Interviewer: How does a binder grip a site where greasy side chains, charged arginines and a strand's exposed backbone lie side by side? That is the problem posed by this RNase H type-1 domain-containing protein from Hypocreales.

The target is: MASKDKSADAFSHWVESLDPLTLVVYSDGSLSSEGAASYGFTIHQNNIPISDGSGRLGPAEVFDAEATGALEGLKAALNLRELATQNIYICLDNLAAATCLRGTPSDSSQDVFLEFQALVTSHGAIQVRWVPGHSDIPGNEQADKLAKAASSLPEPEGAKPTLAYLRRIARQKTERSIRSMVVSLGS

The starting 68-residue minibinder is: MTFSREFKEFLAEEVIEADEALGEDEDPEEIERQFEEVETEEELEEALARYGLEFDGDGMTIIIPIGR

This is the structural model for those sequences.
Amino acid sequence: MASKDKSADAFSHWVESLDPLTLVVYSDGSLSSEGAASYGFTIHQNNIPISDGSGRLGPAEVFDAEATGALEGLKAALNLRELATQNIYICLDNLAAATCLRGTPSDSSQDVFLEFQALVTSHGAIQVRWVPGHSDIPGNEQADKLAKAASSLPEPEGAKPTLAYLRRIARQKTERSIRSMVVSLGS
Amino acid sequence: MTFSREFKEFLAEEVIEADEALGEDEDPEEIERQFEEVETEEELEEALARYGLEFDGDGMTIIIPIGR
């Protein structure tokens, strides 16, 4: 990074320049070593945390958790917003998830992305931003902690595996099969 | 504005993961080279624009345009 101090200072200055009624949502997703996917978000206004949330997903990847956290954070911010002119910023530290929020319909969590886009279109004054992870941005760090703590929650009943999860499982099986075949043939 | 090698490398890794998540198959070494060659904010904006991204130097953030 240019330096972590410079990135955090620049971000903090930008936040301080915002209209005091602006809502800044920080969201993050997590995948535990046991494979539990979870999300967390916190909402700041006037540089003060005013709301938060978290939850556990079914079989999923960190990408899916990031997407769900952004959606749930946006929904919570819209529920708090009193004036349509109040800006909402959605800040994530995962660029892959952030870029998918703009409308790539072919991938995992497509229903989440479509709902997110519909909310942005119908409500307005919403912007998505990537922020550098692990850079001492307090809202991002809090969202990370909430996501990690939520990994201890029970898996939701009836949740279907995400496409990203199924792709990873299928890839692992194929790689094992190819390696076994290569070893047999190379002997 | 100038950017550290570490920041450019970090950003390249983020773009590589985003490219893969979108199902693209650009060579990761080519992505790394594009960001390694960045020296100015204008050059960073150009590199990010290839991926539909905008840079905001005021907060050191990247704007993801919605509805493209």
């Amino acid at each position: 990074m240019a330096s972590k101090d410079k990135s955090a200072d620049a971000f903090s200055h930008w936040v301080e320049s915002l209209d005091p009624l602006t809502l800044v949502v920080y969201s993050d997703g997590s995948l535990s070593s046991e494979g539990a996917a979870s999300y967390g978000f916190t909402i700041h206004q006037n540089n003060i945390p005013i709301s938060d949330g978290s939850g556990r997903l079914g079989p999923a990847e960190v990408f899916d958790a990031e997407a769900t956290g952004a959606l749930e954070g946006l929904k919570a911010a819209l529920n708090l917003r009193e004036l349509a002119t109040q800006n909402i910023y959605i800040c994530l530290d995962n660029l892959a998830a952030a870029t998918c929020l703009r409308g790539t319909p072919s991938d995992s969590s497509q229903d989440v992305f479509l709902e997110f886009q519909a909310l942005v279109t119908s409500h307005g004054a919403i912007q998505v931003r990537w922020v550098p992870g692990h850079s001492d941005i307090p809202g991002n760090e809090q969202a990370d902690k909430l996501a990690k703590a939520a990994s201890s929650l029970p898996e939701p009943e009836g949740a279907k595996p995400t496409l990203a999860y199924l792709r990873r499982i299928a890839r692992q099986k194929t790689e094992r099969s190819i390696r076994s075949m290569v070893v047999s043939l190379g002997s | 504005m100038t950017f550290s090698r570490e920041f450019k490398e970090f950003l390249a890794e983020e773009v590589i993961e985003a490219d893969e998540a979108l199902g693209e198959d650009e060579d990761p070494e080519e992505i790394e080279r594009q960001f390694e060659e960045v020296e100015t904010e204008e050059e960073l904006e150009e590199a990010l624009a290839r991926y539909g991204l905008e840079f905001d130097g005021d907060g050191m953030t990247i704007i993801i345009p919605i509805g493209r």

Designer: It pairs its second strand with target Val128 and Trp130 and lays its first helix across target Leu95 and Trp130. All structures and outcomes here are computed predictions, not assay results. Each design is compared with the parent, the best so far.

Interviewer: What about Ser4Asn with Arg68Glu? Both sit in binder loops; Ser4 hydrogen-bonds to target Ala2's backbone, while Arg68 has no lasting contact.

Designer: Predicted stability is essentially unchanged, so the parent stays. Asn4 keeps that bond and adds contacts along the target's first residues, apparently to little effect.

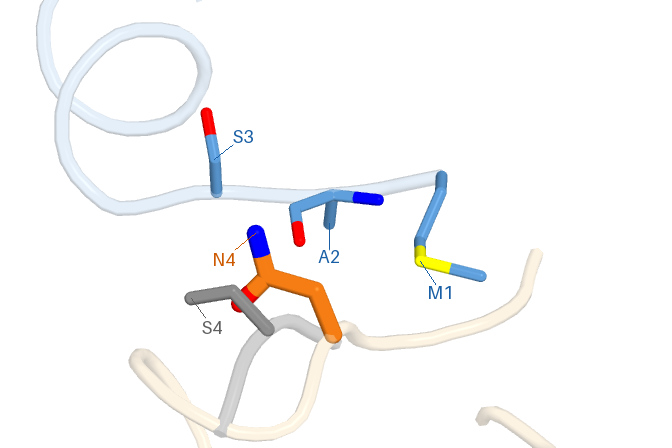
Ser4Asn beside target Met1, Ala2 and Ser3, with the old side chain gray, the new orange and the target blue. Only one of the repeated predictions is pictured each time, with dashes for its possible hydrogen bonds; the text follows the consensus of the predictions, so the two can differ.

Interviewer: And Met60Leu with Ile62Gln, in the second strand? Met60 touches target Ser7 and Ala10; Ile62 rests on target Trp130 and pairs with its backbone.

Designer: They are predicted to destabilize the complex greatly. The binder shifts, Leu60 keeps only Ser7, and Gln62 trades Trp130 for target Arg129. Disrupted strand pairing is a likely cause.

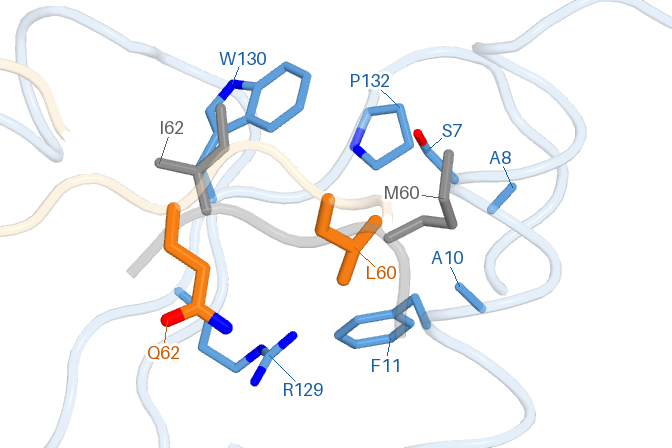
Met60Leu and Ile62Gln near target Ser7, Arg129 and Trp130.

Interviewer: Val15Ile with Ile64Tyr? Helical Val15 grazes target Leu95; strand residue Ile64 nestles among target Ala98, Arg102 and Val128 through Trp130.

Designer: Severe destabilization is predicted, with no reliable placement of the binder. Tyrosine may overfill that hollow, though neither change is isolated.

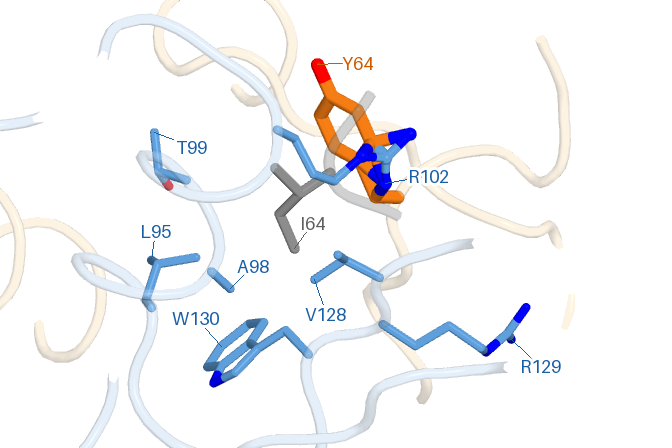
Ile64Tyr among target Ala98, Arg102, Val128 and Trp130.

Interviewer: What of Glu17Arg with Leu53Val? Helical Glu17 skims target Ala96, and loop residue Leu53 leans on target Leu95.

Designer: The pair is predicted to destabilize the complex sharply, leaving its geometry uncertain. Valine may be too short to reach Leu95, or the charge reversal may hurt.

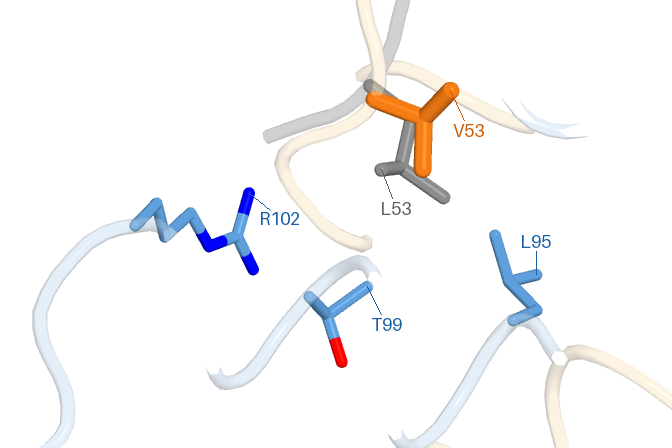
Leu53Val overlaid on the parent's pose, near target Leu95 and Arg102.

Interviewer: Leu11Tyr with Gly52Gln? Helical Leu11 touches target Trp130, and the loop backbone at Gly52 hydrogen-bonds to target Arg102.

Designer: The modelled complex is strongly destabilized, and no dependable arrangement emerges. Tyrosine could crowd Trp130, but glutamine's share is unknown.

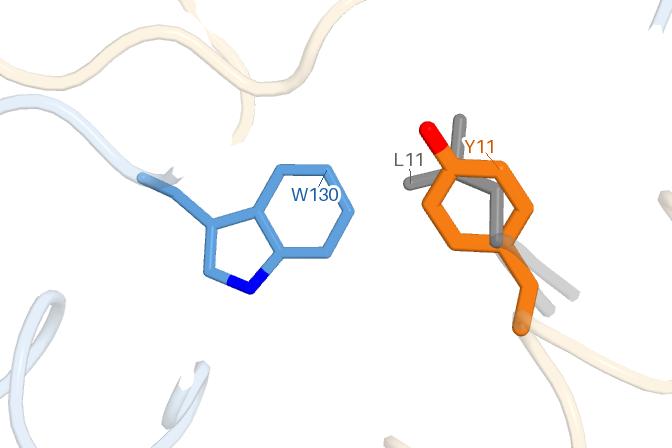
Leu11Tyr beside target Trp130.

Interviewer: How about Leu22Gln with Gly59Ala, both in loops? Leu22 touches target Thr104; Gly59 brushes target Ser7, Ala10, Phe11 and Trp14.

Designer: This design is predicted to stabilize the complex and becomes the parent. Gln22 meets target Thr99 and Ala59 settles against Trp14, though binder Ser4 loses its hydrogen bond. The added methyl may fill a small gap, and glutamine may suit its polar neighbour.

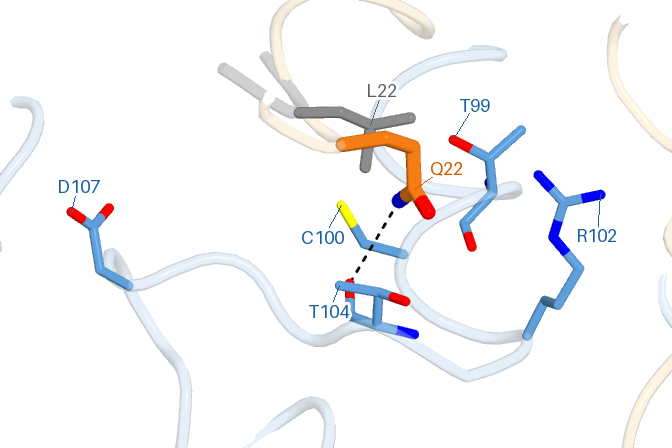
Leu22Gln near target Thr99 and Thr104.

Interviewer: Ala59Tyr with Thr61Trp? Ala59 touches target Trp14; strand residue Thr61 contacts target Phe11 and hydrogen-bonds to target Arg129.

Designer: They are predicted to destabilize the complex severely. Tyr59 still touches Trp14 and Trp61 adds target Val131, but Arg129 loses that hydrogen bond and its salt bridge to binder Asp56. The bulk probably disturbs the surrounding polar contacts.

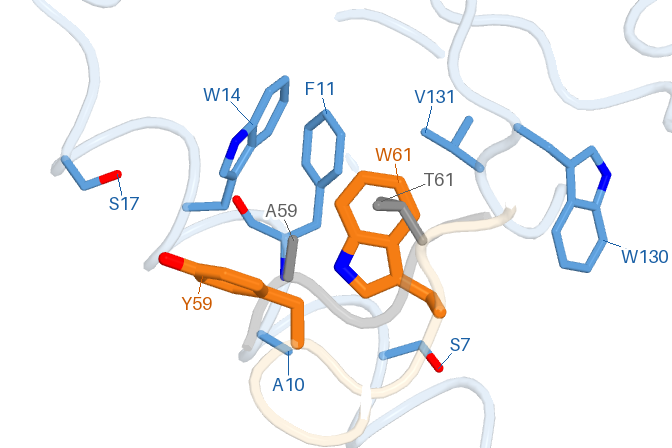
Thr61Trp and Ala59Tyr near target Phe11, Trp14 and Val131.

Interviewer: And Met60Tyr with Ile62Asp, where methionine meets target Ser7 and Ala10, and isoleucine meets target Trp130?

Designer: The prediction is a large destabilization, without a trustworthy binding mode. Aspartate is a poor strand former, and burying its charge against Trp130 is probably costly.

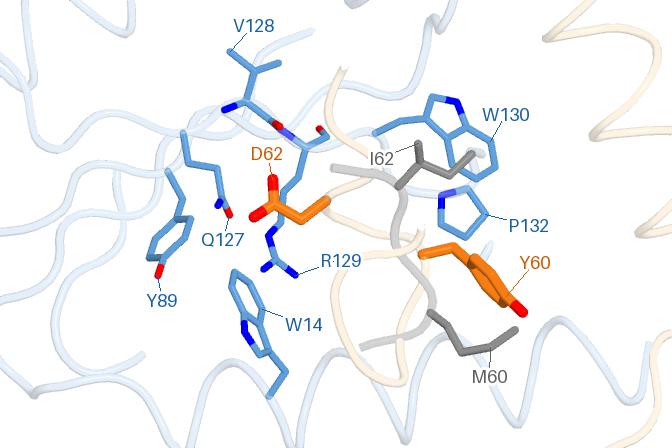
Met60Tyr and Ile62Asp overlaid on the parent's pose, near target Trp14, Arg129 and Trp130.

Interviewer: Glu14Gln with Glu30Asp, both in helices? Glu14 hydrogen-bonds to target Trp130 and the backbone of target Leu95; Glu30 has no consistent partner.

Designer: Predicted stability holds about level, and the parent remains. Gln14 makes the same bonds, suggesting the charge is dispensable.

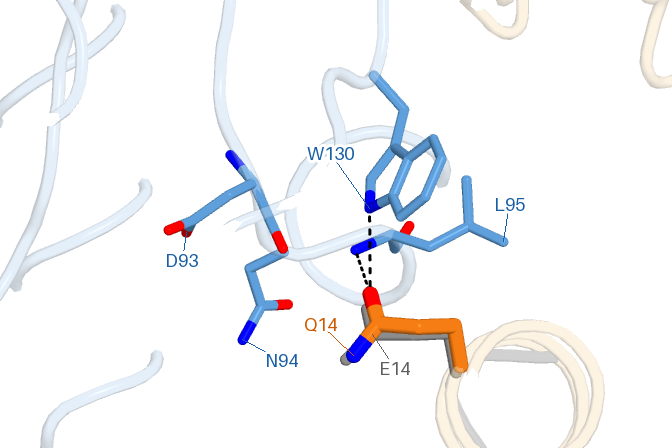
Glu14Gln beside target Leu95 and Trp130.

Interviewer: What about Ala18Asn with Ala59Ile? Helical Ala18 sits on target Leu95, and Ala59 on target Trp14.

Designer: The pair is predicted to destabilize the complex greatly. Asn18 gains a hydrogen bond to target Thr99, but Ile59 leaves Trp14, and binder Tyr51 and Gly52 lose their backbone bonds to target Arg102. Either larger side chain might unseat the binder.

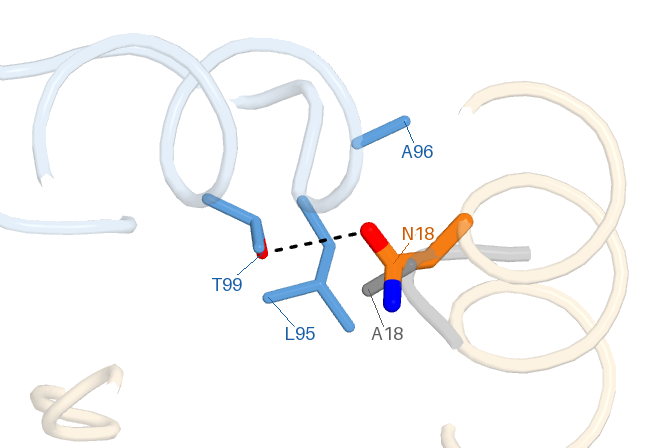
Ala18Asn near target Leu95, Ala96 and Thr99.

Interviewer: Phe7Leu with Ile66Val? Helical Phe7 touches target Ser3; loop residue Ile66 covers target Val120 and Val128.

Designer: These are predicted to destabilize the complex. Leu7 hardly reaches Ser3, while Val66 keeps its partners and adds target Arg102. The smaller side chains may bury less surface.

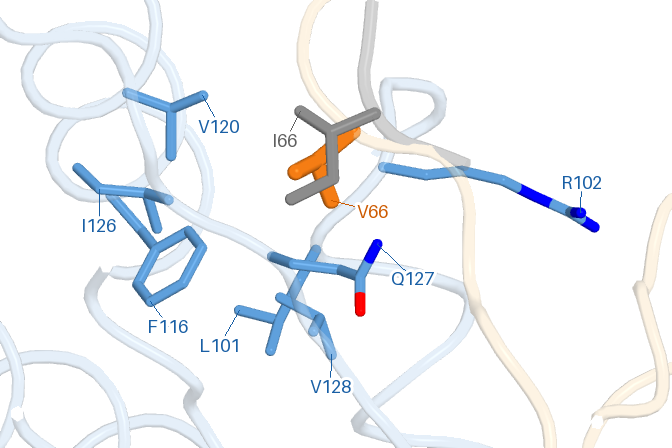
Ile66Val among target Arg102, Val120 and Val128.

Interviewer: And Phe10Trp with Glu14Leu, in the first helix? Phe10 lies against target Trp130 and Pro132; Glu14 bonds to target Leu95 and Trp130.

Designer: The modelled complex is about as stable as before, so neither change is kept. Trp10 adds target Lys4; Leu14 retains its neighbours without the hydrogen bonds. Extra nonpolar contact may offset that loss.

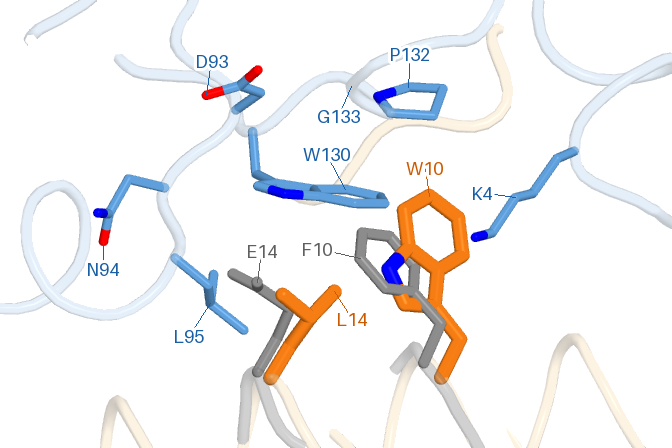
Phe10Trp and Glu14Leu near target Lys4, Leu95, Trp130 and Pro132.

Interviewer: Gly52Asp with Ile62Val? Gly52's backbone bonds to target Arg102, and Ile62 pairs with target Trp130.

Designer: Together they are predicted to stabilize the complex, giving a new parent. Both contacts persist, and binder Ile64 gains target Leu95, although binder Glu14 loses its bond to Trp130. Valine may let the strand sit closer, and aspartate may complement Arg102's charge, though no salt bridge appears.

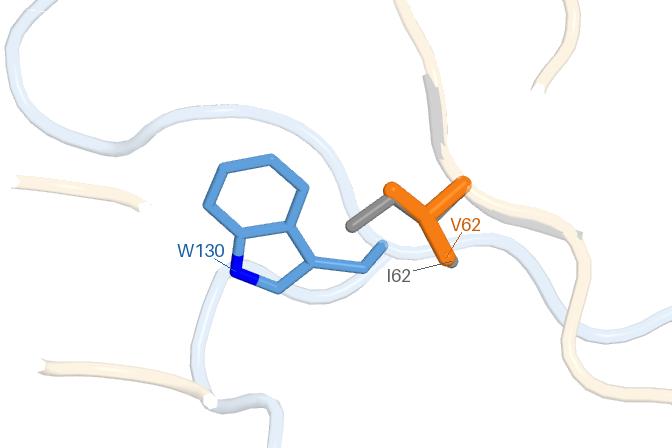
Ile62Val beside target Trp130.

Interviewer: What of Gly57Arg with Met60Gln? Loop residue Gly57 has no persistent contact; Met60 touches target Ser7 and Ala10.

Designer: Destabilization is predicted. Arg57 finds no steady partner, Gln60 keeps methionine's, and binder Glu14 regains its bond to target Trp130, so the contacts do not explain the result.

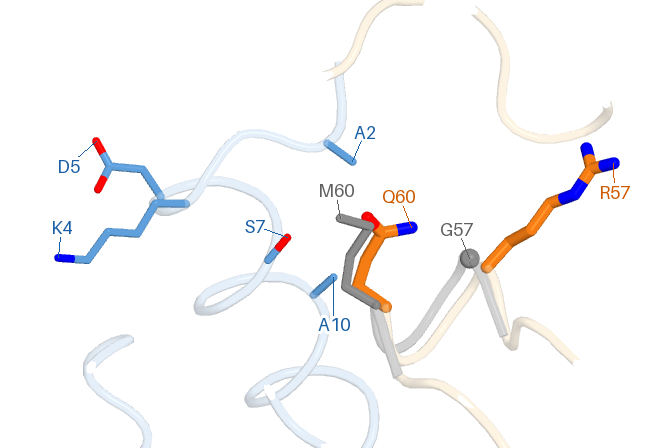
Met60Gln and Gly57Arg near target Lys4, Ser7 and Ala10.

Interviewer: Tyr51Gln with Ala59Trp? Tyr51, in the third helix, bonds through its backbone to target Arg102; Ala59 touches target Trp14.

Designer: This design is predicted to destabilize the complex heavily, and the binder cannot be placed with confidence. Tryptophan is plausibly too large, though losing tyrosine may also matter.

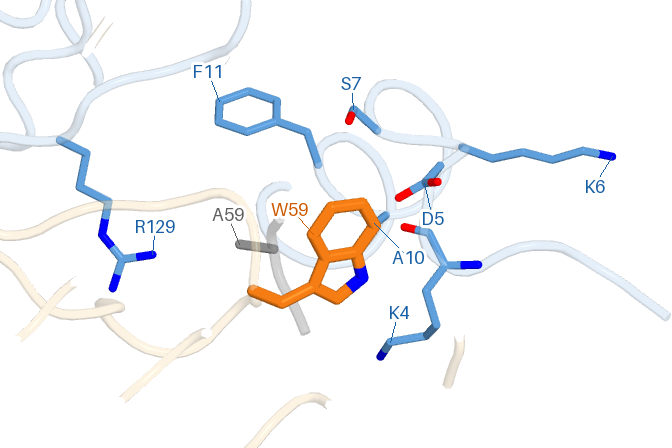
Ala59Trp overlaid on the parent's pose, near target Ser7, Ala10 and Phe11.

Interviewer: And Leu53Lys with Val62Pro? Leu53 contacts target Leu95, and Val62 pairs with target Trp130.

Designer: A large destabilization is predicted, with the binder's position unresolved. Proline lacks the backbone NH used in strand pairing, and lysine brings charge to a greasy contact; either could be responsible.

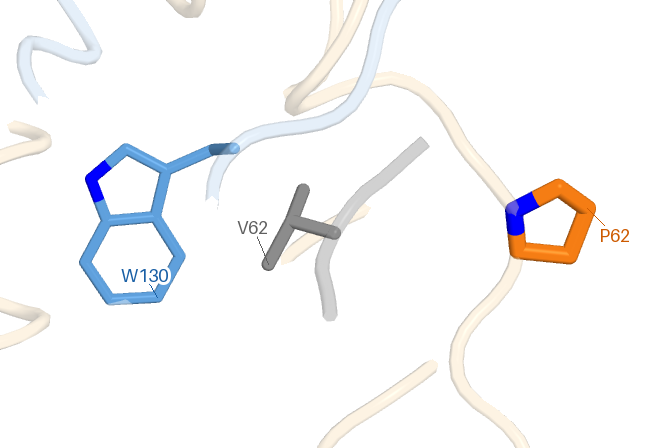
Val62Pro overlaid on the parent's pose, beside target Trp130.

Interviewer: Which design is best overall?

Designer: The one carrying Leu22Gln, Gly52Asp, Gly59Ala and Ile62Val. It has a confidently modelled interface and is predicted to stabilize the complex relative to the start.

Its sequence is: MTFSREFKEFLAEEVIEADEAQGEDEDPEEIERQFEEVETEEELEEALARYDLEFDGDAMTVIIPIGR

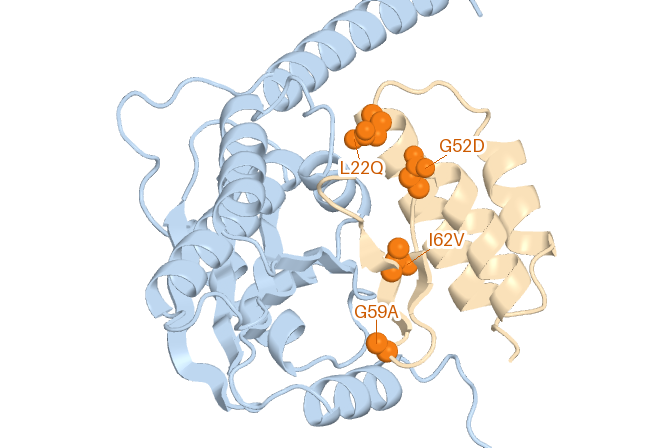
The final complex, with the target pale blue, the binder pale orange and the changed side chains as orange spheres.

Interviewer: So what does this target want from a binder?

Designer: The predictions favor a strand paired with target Val128 and Trp130, bearing branched nonpolar side chains at binder positions 62 and 64, followed by Ile66. Binder Phe10, Leu11, Ala18 and Leu53 cover the patch around target Trp130 and Leu95. Binder Asp56 and Thr61 give target Arg129 polar partners, while the backbone at 51 and 52 holds target Arg102. Binder position 59 seems to suit a small alanine, whereas 14 tolerates glutamine or, alongside Trp10, leucine.

They disfavor designs with polar residues or proline at 62, bulk at 59, large aromatics at 11, 61 or 64, and valine or lysine at 53. Because the changes come in pairs, each single-position preference remains an inference.